# Designing an antibody against a DUF3349 protein

The target is a DUF3349 domain-containing protein from Actinomycetes. Its site consists mainly of a helix near the C-terminus, the acidic tail that follows, and an earlier helix and loop.

Target sequence: MPTVPALEPQWLRETLAQVRAAYPGGIPDGDLDVVLAALWEGCSDRNFALVVETLTGVDRHVAYGVHVVAAARTASRERQRVAWVHAALAEHGWDPDAP

Starting antibody Fv: VH: QVQLVQSGAEVRKPGASVKVSCKASGDTSSTPLISWVRQAPGQGLEWMGSIVIRYGVAAYAQKFQGRVTITADESTSTAYMELSSLRSEDTAIYYCARVGPTSKSLDSWGKGTLVTVSS VL: DIQMTQSPSTLSASIGDRVTITCRASEGISNYLAWYQQKPGKAPKLLIYKASTLQSGAPSRFSGSGSGTDFTLTISSLQPDDFATYYCQQGRNDFLTFGGGTKLEIK

This is the structural model for those sequences.
């Protein structure tokens, strides 16, 4: 029997749509870490792990243990690049301060 | 549609500093990204740096690192560019321009501010 | 910084000609390449962004192509209003870089 695909939560679909709009040809090589850092700043760690799993295929429990730390480090080290990504995401409706 | 209004022409002596303002208005973006671009007489365009006004976070071209300071005031949607230790070679028109964050292109330009550095 | 080499620096052409201007980036910039037109005494005007997307209000005789390192601006049939200086600009990362410019003159 064919499996019925699980529906993604609406917030995840909206976030992914906003990322795709900001990066219509895909996230360039070398920019993924900065994009993840920007998304981390606007998500709970649990929601961020789901975003990482969806964008990269990395298991969400691995993402929680590894990618949260990496995103926080990148957000600290790459403030200028992360701010530019926030501006690009915001252009397409992303709001890091939304509940 | 962002409209960019720049401060007026400036005359300075070598060794001085100059600060040019760029006020962004319009209803298009909550996080304007502004670049500063200069053009000396008869010369090409030089990018000096950019700032995300909301966060006050600037990036600088290597050539201007250490001499240029780009700042912002979010409450007035205004960016500032300050160039120090002026030389005659800094005589130029200084433009501000909005950077489309997705396109990474300069889609709206101010009219420019002439800065003249002479003895 | 990524360097942009624009050629030619000066180009003479007649009305009706097909004109081609090129830019080469010192490293891959994907499609983050814009083209600007500038007339004397005026601020530059965006013509093309993302290598090939025509800016709203720009004439359809302008087209852009390329990706990676090699990019081309083409004017299919030169008009009197097109005599100006043209600049390319890369936007890969947070650092923007302009080419040296191409002055398009009447032959």
């Amino acid at each position: 029997m064919p499996t019925v695909p699980a529906l993604e939560p609406q917030w995840l679909r909206e976030t992914l749509a906003q990322v795709r709009a900001a990066y219509p040809g895909g996230i360039p090589d070398g920019d993924l870490d900065v994009v993840l850092a920007a998304l981390w700043e606007g998500c709970s760690d649990r929601n961020f792990a789901l975003v990482v799993e969806t964008l990269t295929g990395v298991d969400r429990h691995v993402a929680y243990g590894v990618h949260v730390v990496a995103a926080a480090r990148t957000a600290s080290r790459e403030r200028q690049r992360v701010a530019w990504v926030h501006a690009a995401l915001a252009e397409h409706g992303w709001d890091p301060d939304a509940p | 549609q962002v409209q960019l209004v720049q401060s007026g022409a400036e005359v300075r002596k070598p060794g001085a500093s100059v600060k040019v303002s760029c006020k962004a208005s319009g209803d298009t973006s909550s996080t304007p990204l502004i670049s500063w671009v200069r053009q000396a007489p008869g010369q090409g365009l030089e990018w000096m740096g950019s700032i995300v006004i909301r966060y006050g976070v600037a990036a600088y071209a290597q050539k201007f690192q250490g001499r240029v300071t780009i700042t912002a005031d979010e409450s007035t949607s205004t960016a500032y560019m300050e160039l120090s230790s002026l030389r005659s070679e800094d005589t130029a028109i200084y433009y501000c321009a909005r950077v489309g964050p997705t396109s990474k292109s300069l889609d709206s330009w101010g009219k420019g501010t002439l800065v003249t550095v002479s003895s | 910084d990524i360097q942009m080499t624009q050629s030619p620096s000066t180009l003479s052409a007649s009305i009706g000609d097909r004109v081609t201007i090129t830019c080469r980036a010192s490293e891959g910039i994907s499609n983050y390449l814009a083209w600007y037109q500038q007339k004397p005494g005026k601020a530059p005007k965006l013509l093309i962004y993302k290598a090939s997307t025509l800016q709203s209000g720009a004439p359809s005789r302008f087209s852009g192509s390329g990706s990676g390192t090699d990019f081309t601006l083409t004017i299919s049939s030169l008009q009197p209003d097109d005599f100006a200086t043209y600049y390319c600009q890369q936007g890969r990362n947070d650092f923007l870089t302009f080419g040296g410019g191409t002055k398009l003159e009447i032959k």

Every structure and binding outcome here is a computational prediction, not a measurement. H: and L: mark the antibody's heavy and light chains, each numbered sequentially, and unprefixed residues belong to the target. Each variant is built on and compared with the baseline, the best design so far.

## CDR-H2 and the neighboring loops

H:Thr102 touches Ala22 and hydrogen-bonds to Glu91 and His92, while L:Asp94 lies against Gln80, Arg81 and Trp84 and bonds to the Arg81 backbone. Would H:Thr102Gly + L:Asp94Ile lose grip on the target? Yes, its predicted grip loosens greatly, and no reliable pose emerges. Both mutations remove polar side chains, but their effects cannot be separated here.

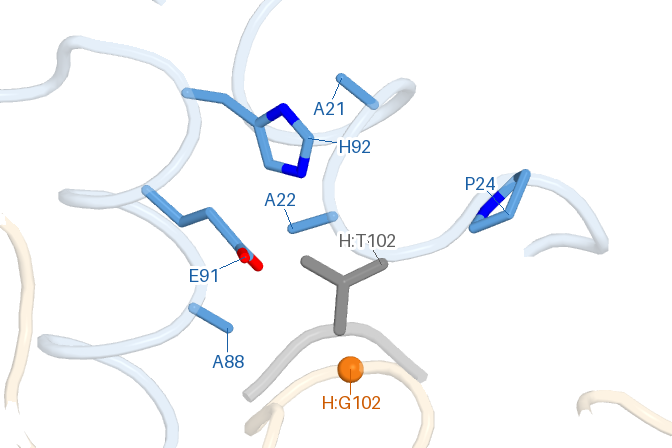
H:Thr102Gly is overlaid on the earlier pose near Ala22, Glu91 and His92, with the old side chain gray, the new one orange and target residues blue. Here and below, any dashes link polar atoms that lie close in one sampled model; the description keeps to bonds found in a majority of the models.

Consider H:Tyr55Leu + L:Lys50Pro, where the tyrosine rests on His86 and the lysine only grazes Pro24. Does it raise, lower or preserve binding? It lowers predicted binding sharply, leaving the pose uncertain. Losing the aromatic ring could be responsible, as could proline distorting CDR-L2.

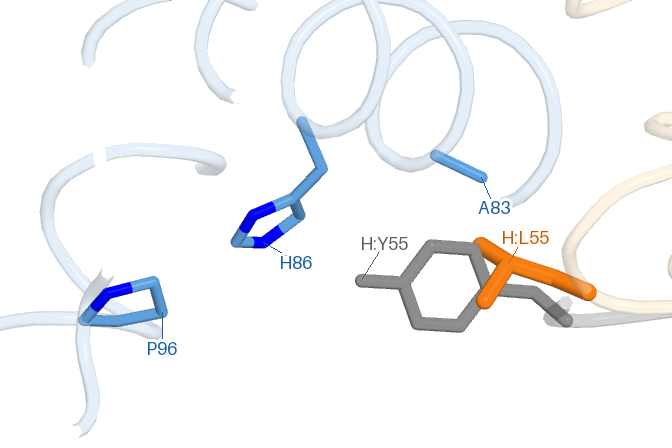
H:Tyr55Leu is shown with Ala83, His86 and Pro96.

H:Val57 sits against Arg79, Gln80 and Ala83, and L:Arg92 forms a salt bridge with Asp31 and a hydrogen bond to the Asp29 backbone. What would you expect from H:Val57His + L:Arg92Lys? It probably weakens binding a great deal, and the model finds no convincing placement. Histidine may fit poorly, or lysine may keep the charge without reproducing arginine's bonding geometry.

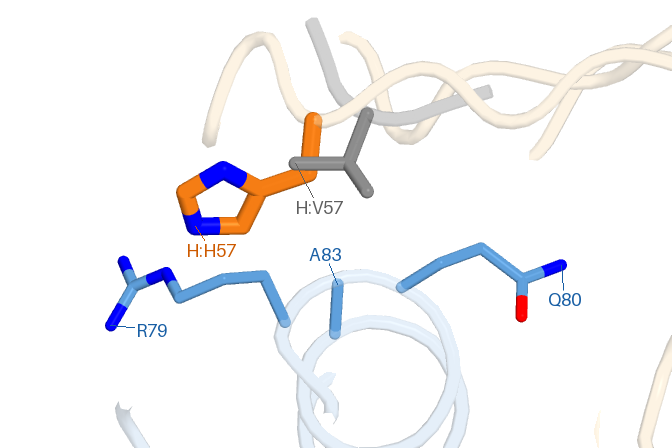
H:Val57His is shown with Arg79, Gln80 and Ala83.

Would you classify H:Val57Met alone, at that same three-residue patch, as affinity-enhancing, affinity-reducing or neutral? It is predicted to be affinity-reducing, with no dependable pose. Methionine is also hydrophobic, so the patch may prefer a compact, branched shape to a long, flexible one.

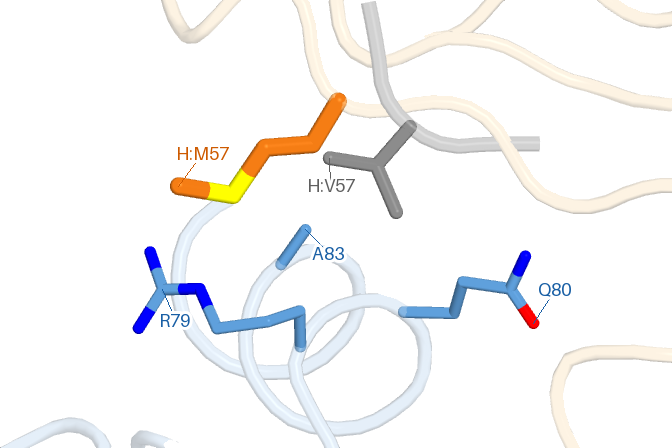
H:Val57Met is shown beside Arg79, Gln80 and Ala83.

Does L:Asp94Ile by itself raise binding, replacing the aspartate beside Gln80, Arg81 and Trp84? It doesn't; predicted binding falls steeply and the pose is unresolved. A hydrophobic branch seems unsuited to this partly polar spot. This mutation could account for the first variant's decline without the glycine.

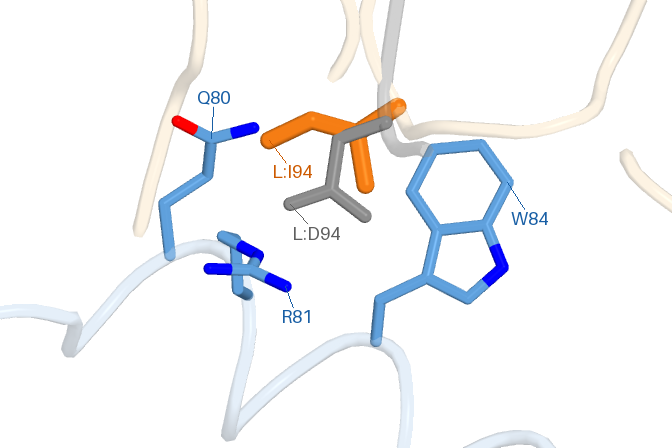
L:Asp94Ile is overlaid on the earlier pose near Gln80, Arg81 and Trp84.

H:Ala59 nestles against Gln80. Would H:Ala59Tyr lose grip? Yes, the modelled grip is far looser, and the antibody cannot be placed reliably. There is probably too little room for a ring.

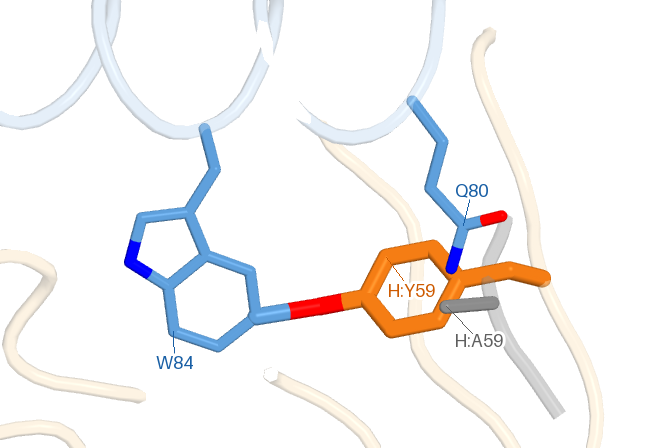
H:Ala59Tyr is shown with Gln80 and Trp84.

## The helix face around Trp84 and Ala87

Consider H:Thr31Ile, at a threonine that just brushes Ala87 and Ala90. What happens to binding? Predicted binding rises greatly, and this variant becomes the baseline. Isoleucine covers His86, Ala87, Ala90 and Pro96, probably filling a largely nonpolar patch that threonine leaves open. H:Arg54 now reaches Pro96, and H:Tyr55 hydrogen-bonds to His86. The gain comes even though H:Lys104 eases off Trp84 and L:Asp94 loses its Gln80 contact and its bond to Arg81.

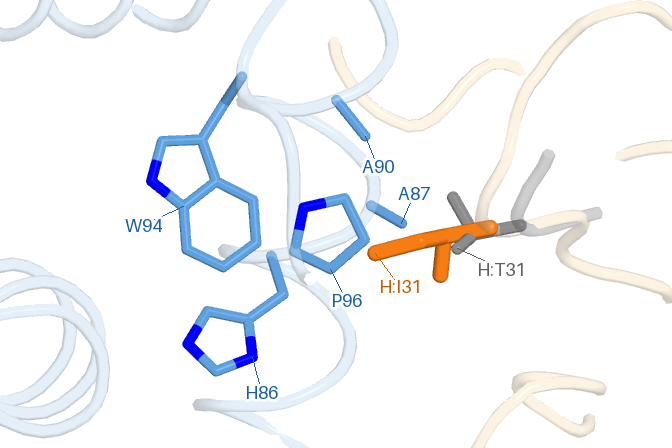
H:Thr31Ile is shown with His86, Ala87, Ala90 and Pro96.

H:Leu33 leans on Trp84, and H:Val57 now on Arg79 and Gln80. What would you expect H:Leu33Asp + H:Val57Thr to do? It probably weakens binding severely, and no trustworthy pose results. Both mutations make hydrophobic contacts polar, and burying a charge against tryptophan could be especially costly.

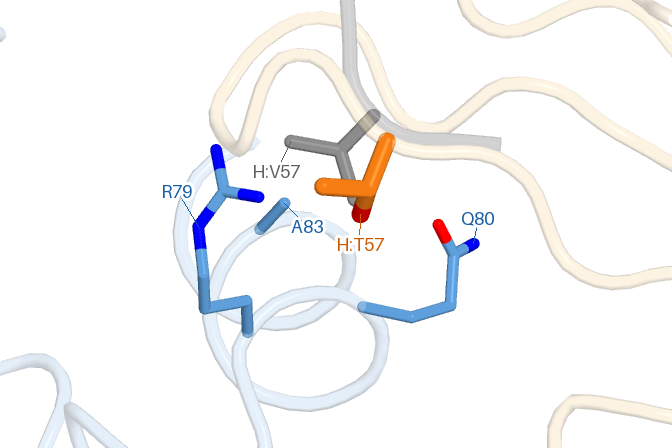
H:Val57Thr is overlaid on the earlier pose near Arg79, Gln80 and Ala83.

H:Ala58 skims Gln80, and H:Lys104 skims Trp84. How would you classify H:Ala58Tyr + H:Lys104Trp? It is strongly affinity-reducing in the prediction, with an uncertain pose. Either ring might crowd the interface, since a light contact need not mean spare room.

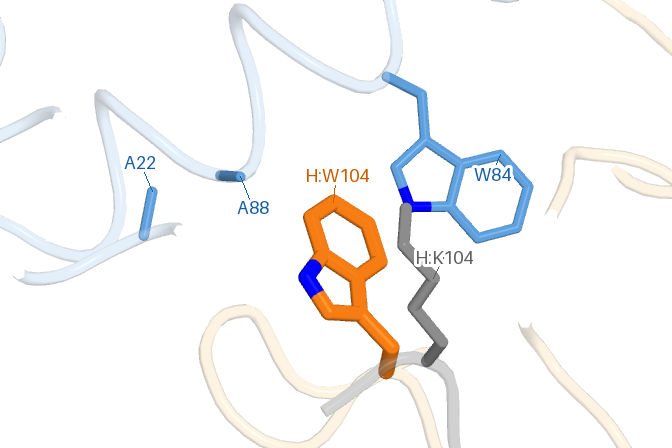
H:Lys104Trp is overlaid on the earlier pose near Ala22, Trp84 and Ala88.

## CDR-H3 and its surroundings

H:Pro101 lies on Ala87, Ala88 and Glu91, with a backbone hydrogen bond to Trp84. Does H:Pro101Lys raise binding? It doesn't; computed binding drops sharply, without a settled pose. Although Glu91 offers an opposite charge, proline's compact ring probably matters more, fitting the alanines and stiffening the loop.

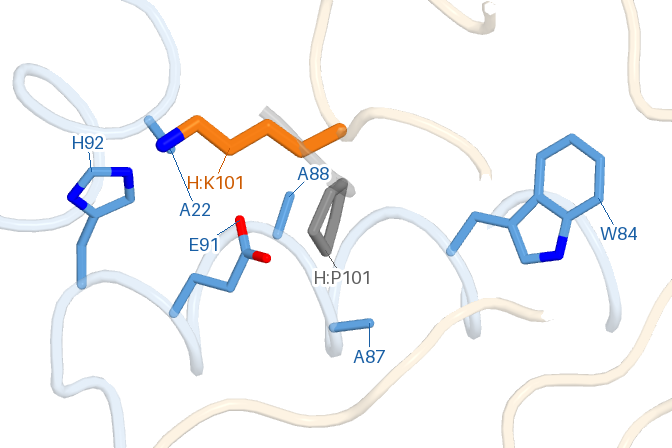
H:Pro101Lys is shown with Trp84, Ala87, Ala88 and Glu91.

Would H:Thr102Leu, replacing the threonine that touches Ala22 and bonds to Glu91 and His92, lose grip? Yes, its predicted grip loosens. Leucine contacts Ala22, Tyr23 and Ala88 but makes none of those hydrogen bonds. The bonds from H:Pro101 to Trp84 and L:Arg92 to Asp29 also disappear. Extra packing and new bonds from L:Tyr32 and L:Asp94 apparently cannot compensate, suggesting that the hydroxyl is valuable.

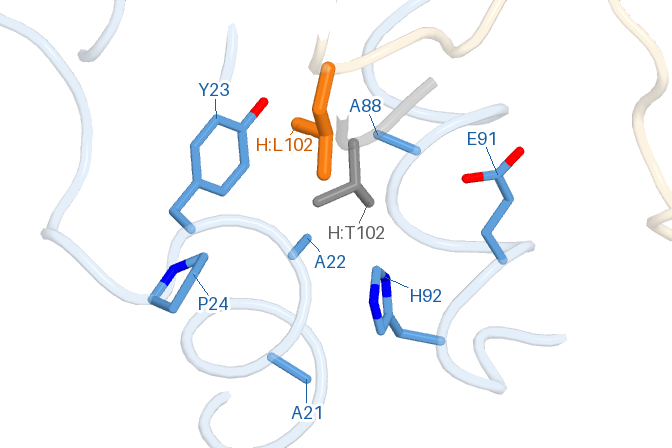
H:Thr102Leu is shown with Ala22, Tyr23, Ala88, Glu91 and His92.

Consider H:Ser50Val + L:Asp94Ser, where the serine is marginally in contact with Trp84 and the aspartate rests on it. Which way does binding move? Predicted binding is much lower, and the pose is unreliable. Both replacements of L:Asp94 remove its charge, which may matter near Arg81, but the valine could also be responsible here.

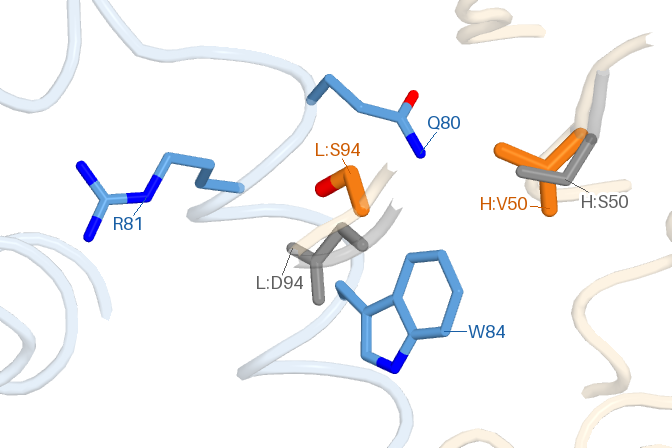
L:Asp94Ser + H:Ser50Val is overlaid on the earlier pose near Gln80, Arg81 and Trp84.

H:Ile31 covers His86, Ala87, Ala90 and Pro96, while H:Gly100 hardly meets Glu91. What would you expect from H:Ile31Phe + H:Gly100Ile? Probably little change: predicted binding is about the same, so the baseline stays. Phenylalanine keeps those contacts and adds Trp94, whereas H:Ile100 finds no stable partner. H:Thr102 loses its bonds to Glu91, and H:Pro101 its bond to Trp84, while a few contacts form elsewhere. Gains and losses may cancel.

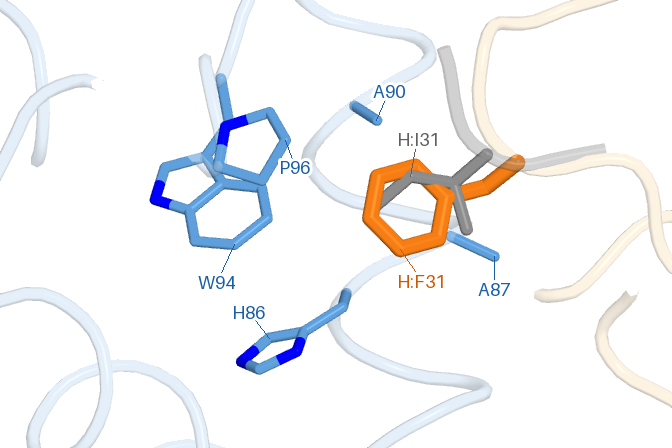
H:Ile31Phe is shown with His86, Ala87, Ala90, Trp94 and Pro96.

H:Thr102 bonds to Glu91 and His92, and L:Tyr32 rests on Pro28. How would you classify H:Thr102Val + L:Tyr32Asp? The prediction is strongly affinity-reducing, with no credible pose. Valine keeps threonine's shape but, like glycine and leucine, lacks its hydroxyl. The aspartate also removes a ring and brings negative charge near Asp29 and Asp31, so either mutation could be the cause.

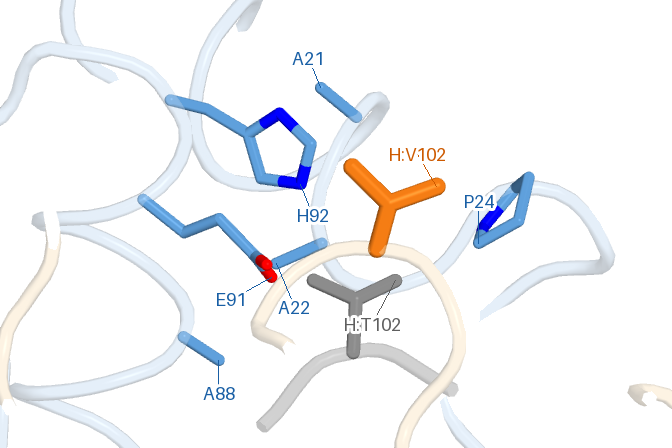
H:Thr102Val is overlaid on the earlier pose near Ala22, Glu91 and His92.

## CDR-H1 and CDR-H2 along the helix and tail

H:Leu33 contacts Trp84, and H:Val57 contacts Arg79 and Gln80. Does H:Leu33Ile + H:Val57Ile raise binding? It does in the prediction, and both mutations join the baseline. H:Ile33 keeps Trp84 and adds Ala87, while H:Ile57 keeps valine's partners. H:Lys104 returns to Trp84 and L:Asp94 gains a backbone bond to Gln80, though H:Pro101 loses its Trp84 bond and Glu91 contact. Small changes in hydrophobic shape may improve the fit, but neither mutation is tested alone.

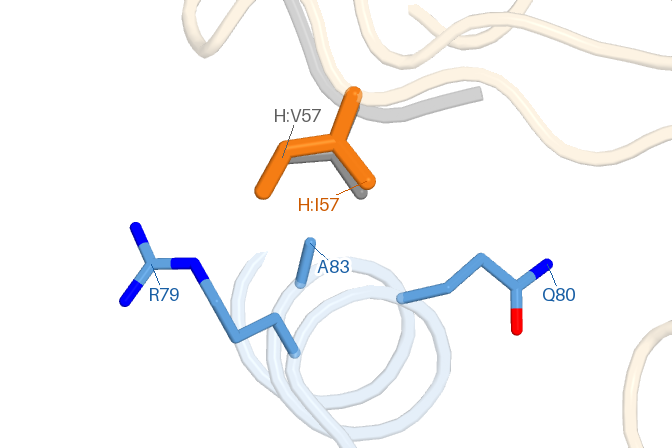
H:Val57Ile is shown with Arg79, Gln80 and Ala83.

H:Ser29 has no lasting target contact, and H:Ser30 touches Pro96. Would H:Ser29Leu + H:Ser30Lys lose grip? No, its predicted grip tightens, and both mutations are kept. Leucine settles against Glu91, while lysine retains Pro96 and forms a salt bridge with Asp95. Together they probably extend the interface toward the acidic tail.

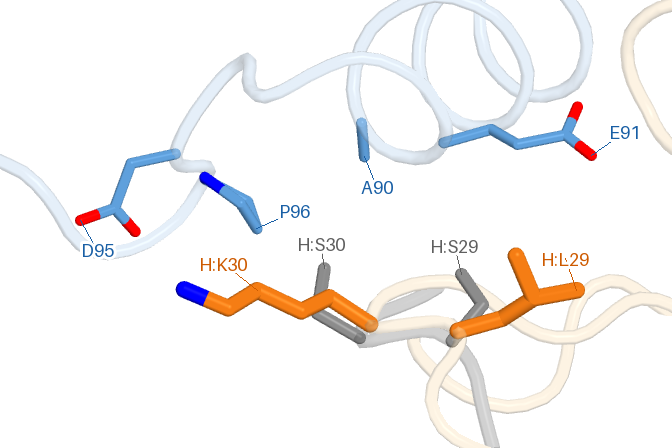
H:Ser29Leu + H:Ser30Lys is shown with Ala90, Glu91, Asp95 and Pro96.

## What this target wants

The best design carries H:Ser29Leu + H:Ser30Lys + H:Thr31Ile + H:Leu33Ile + H:Val57Ile. It has a confidently modelled interface and is predicted to bind far better than the start.

Its sequence: VH: QVQLVQSGAEVRKPGASVKVSCKASGDTLKIPIISWVRQAPGQGLEWMGSIVIRYGIAAYAQKFQGRVTITADESTSTAYMELSSLRSEDTAIYYCARVGPTSKSLDSWGKGTLVTVSS VL: DIQMTQSPSTLSASIGDRVTITCRASEGISNYLAWYQQKPGKAPKLLIYKASTLQSGAPSRFSGSGSGTDFTLTISSLQPDDFATYYCQQGRNDFLTFGGGTKLEIK

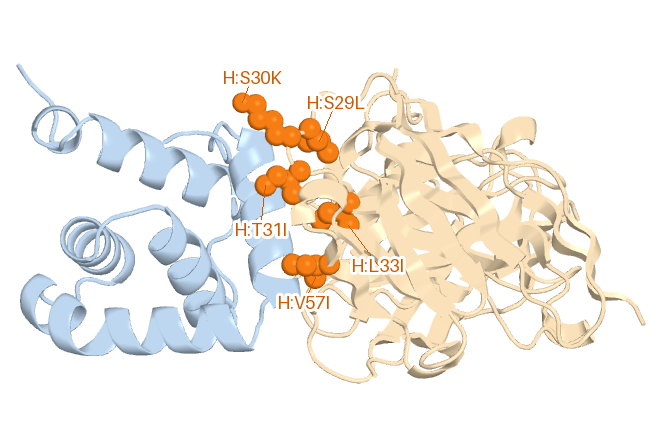
The final complex shows the target in pale blue, the antibody in pale orange and the mutated side chains as orange spheres.

The predictions favor hydrophobic side chains fitted closely to the helix. The clearest case is isoleucine at H:31, over His86, Ala87, Ala90 and Pro96. Isoleucines at H:33 and H:57 are favored as a pair, along with a small residue at H:59 and proline at H:101.

Around that core, the preferred design keeps H:Thr102 bonded to Glu91 and His92, L:Asp94 beside Trp84, and tyrosines at H:55 and L:32. H:Leu29 extends the packing, while positive charges at H:30, H:54 and L:92 meet Asp95, Asp97 and Asp31, respectively. The support for several of these comes only from paired mutations or modelled contacts.

The predictions argue against bulk at H:59, long flexible side chains at H:57 or H:101, hydrophobic replacements for H:Thr102 or L:Asp94 and, less certainly, charge at H:33.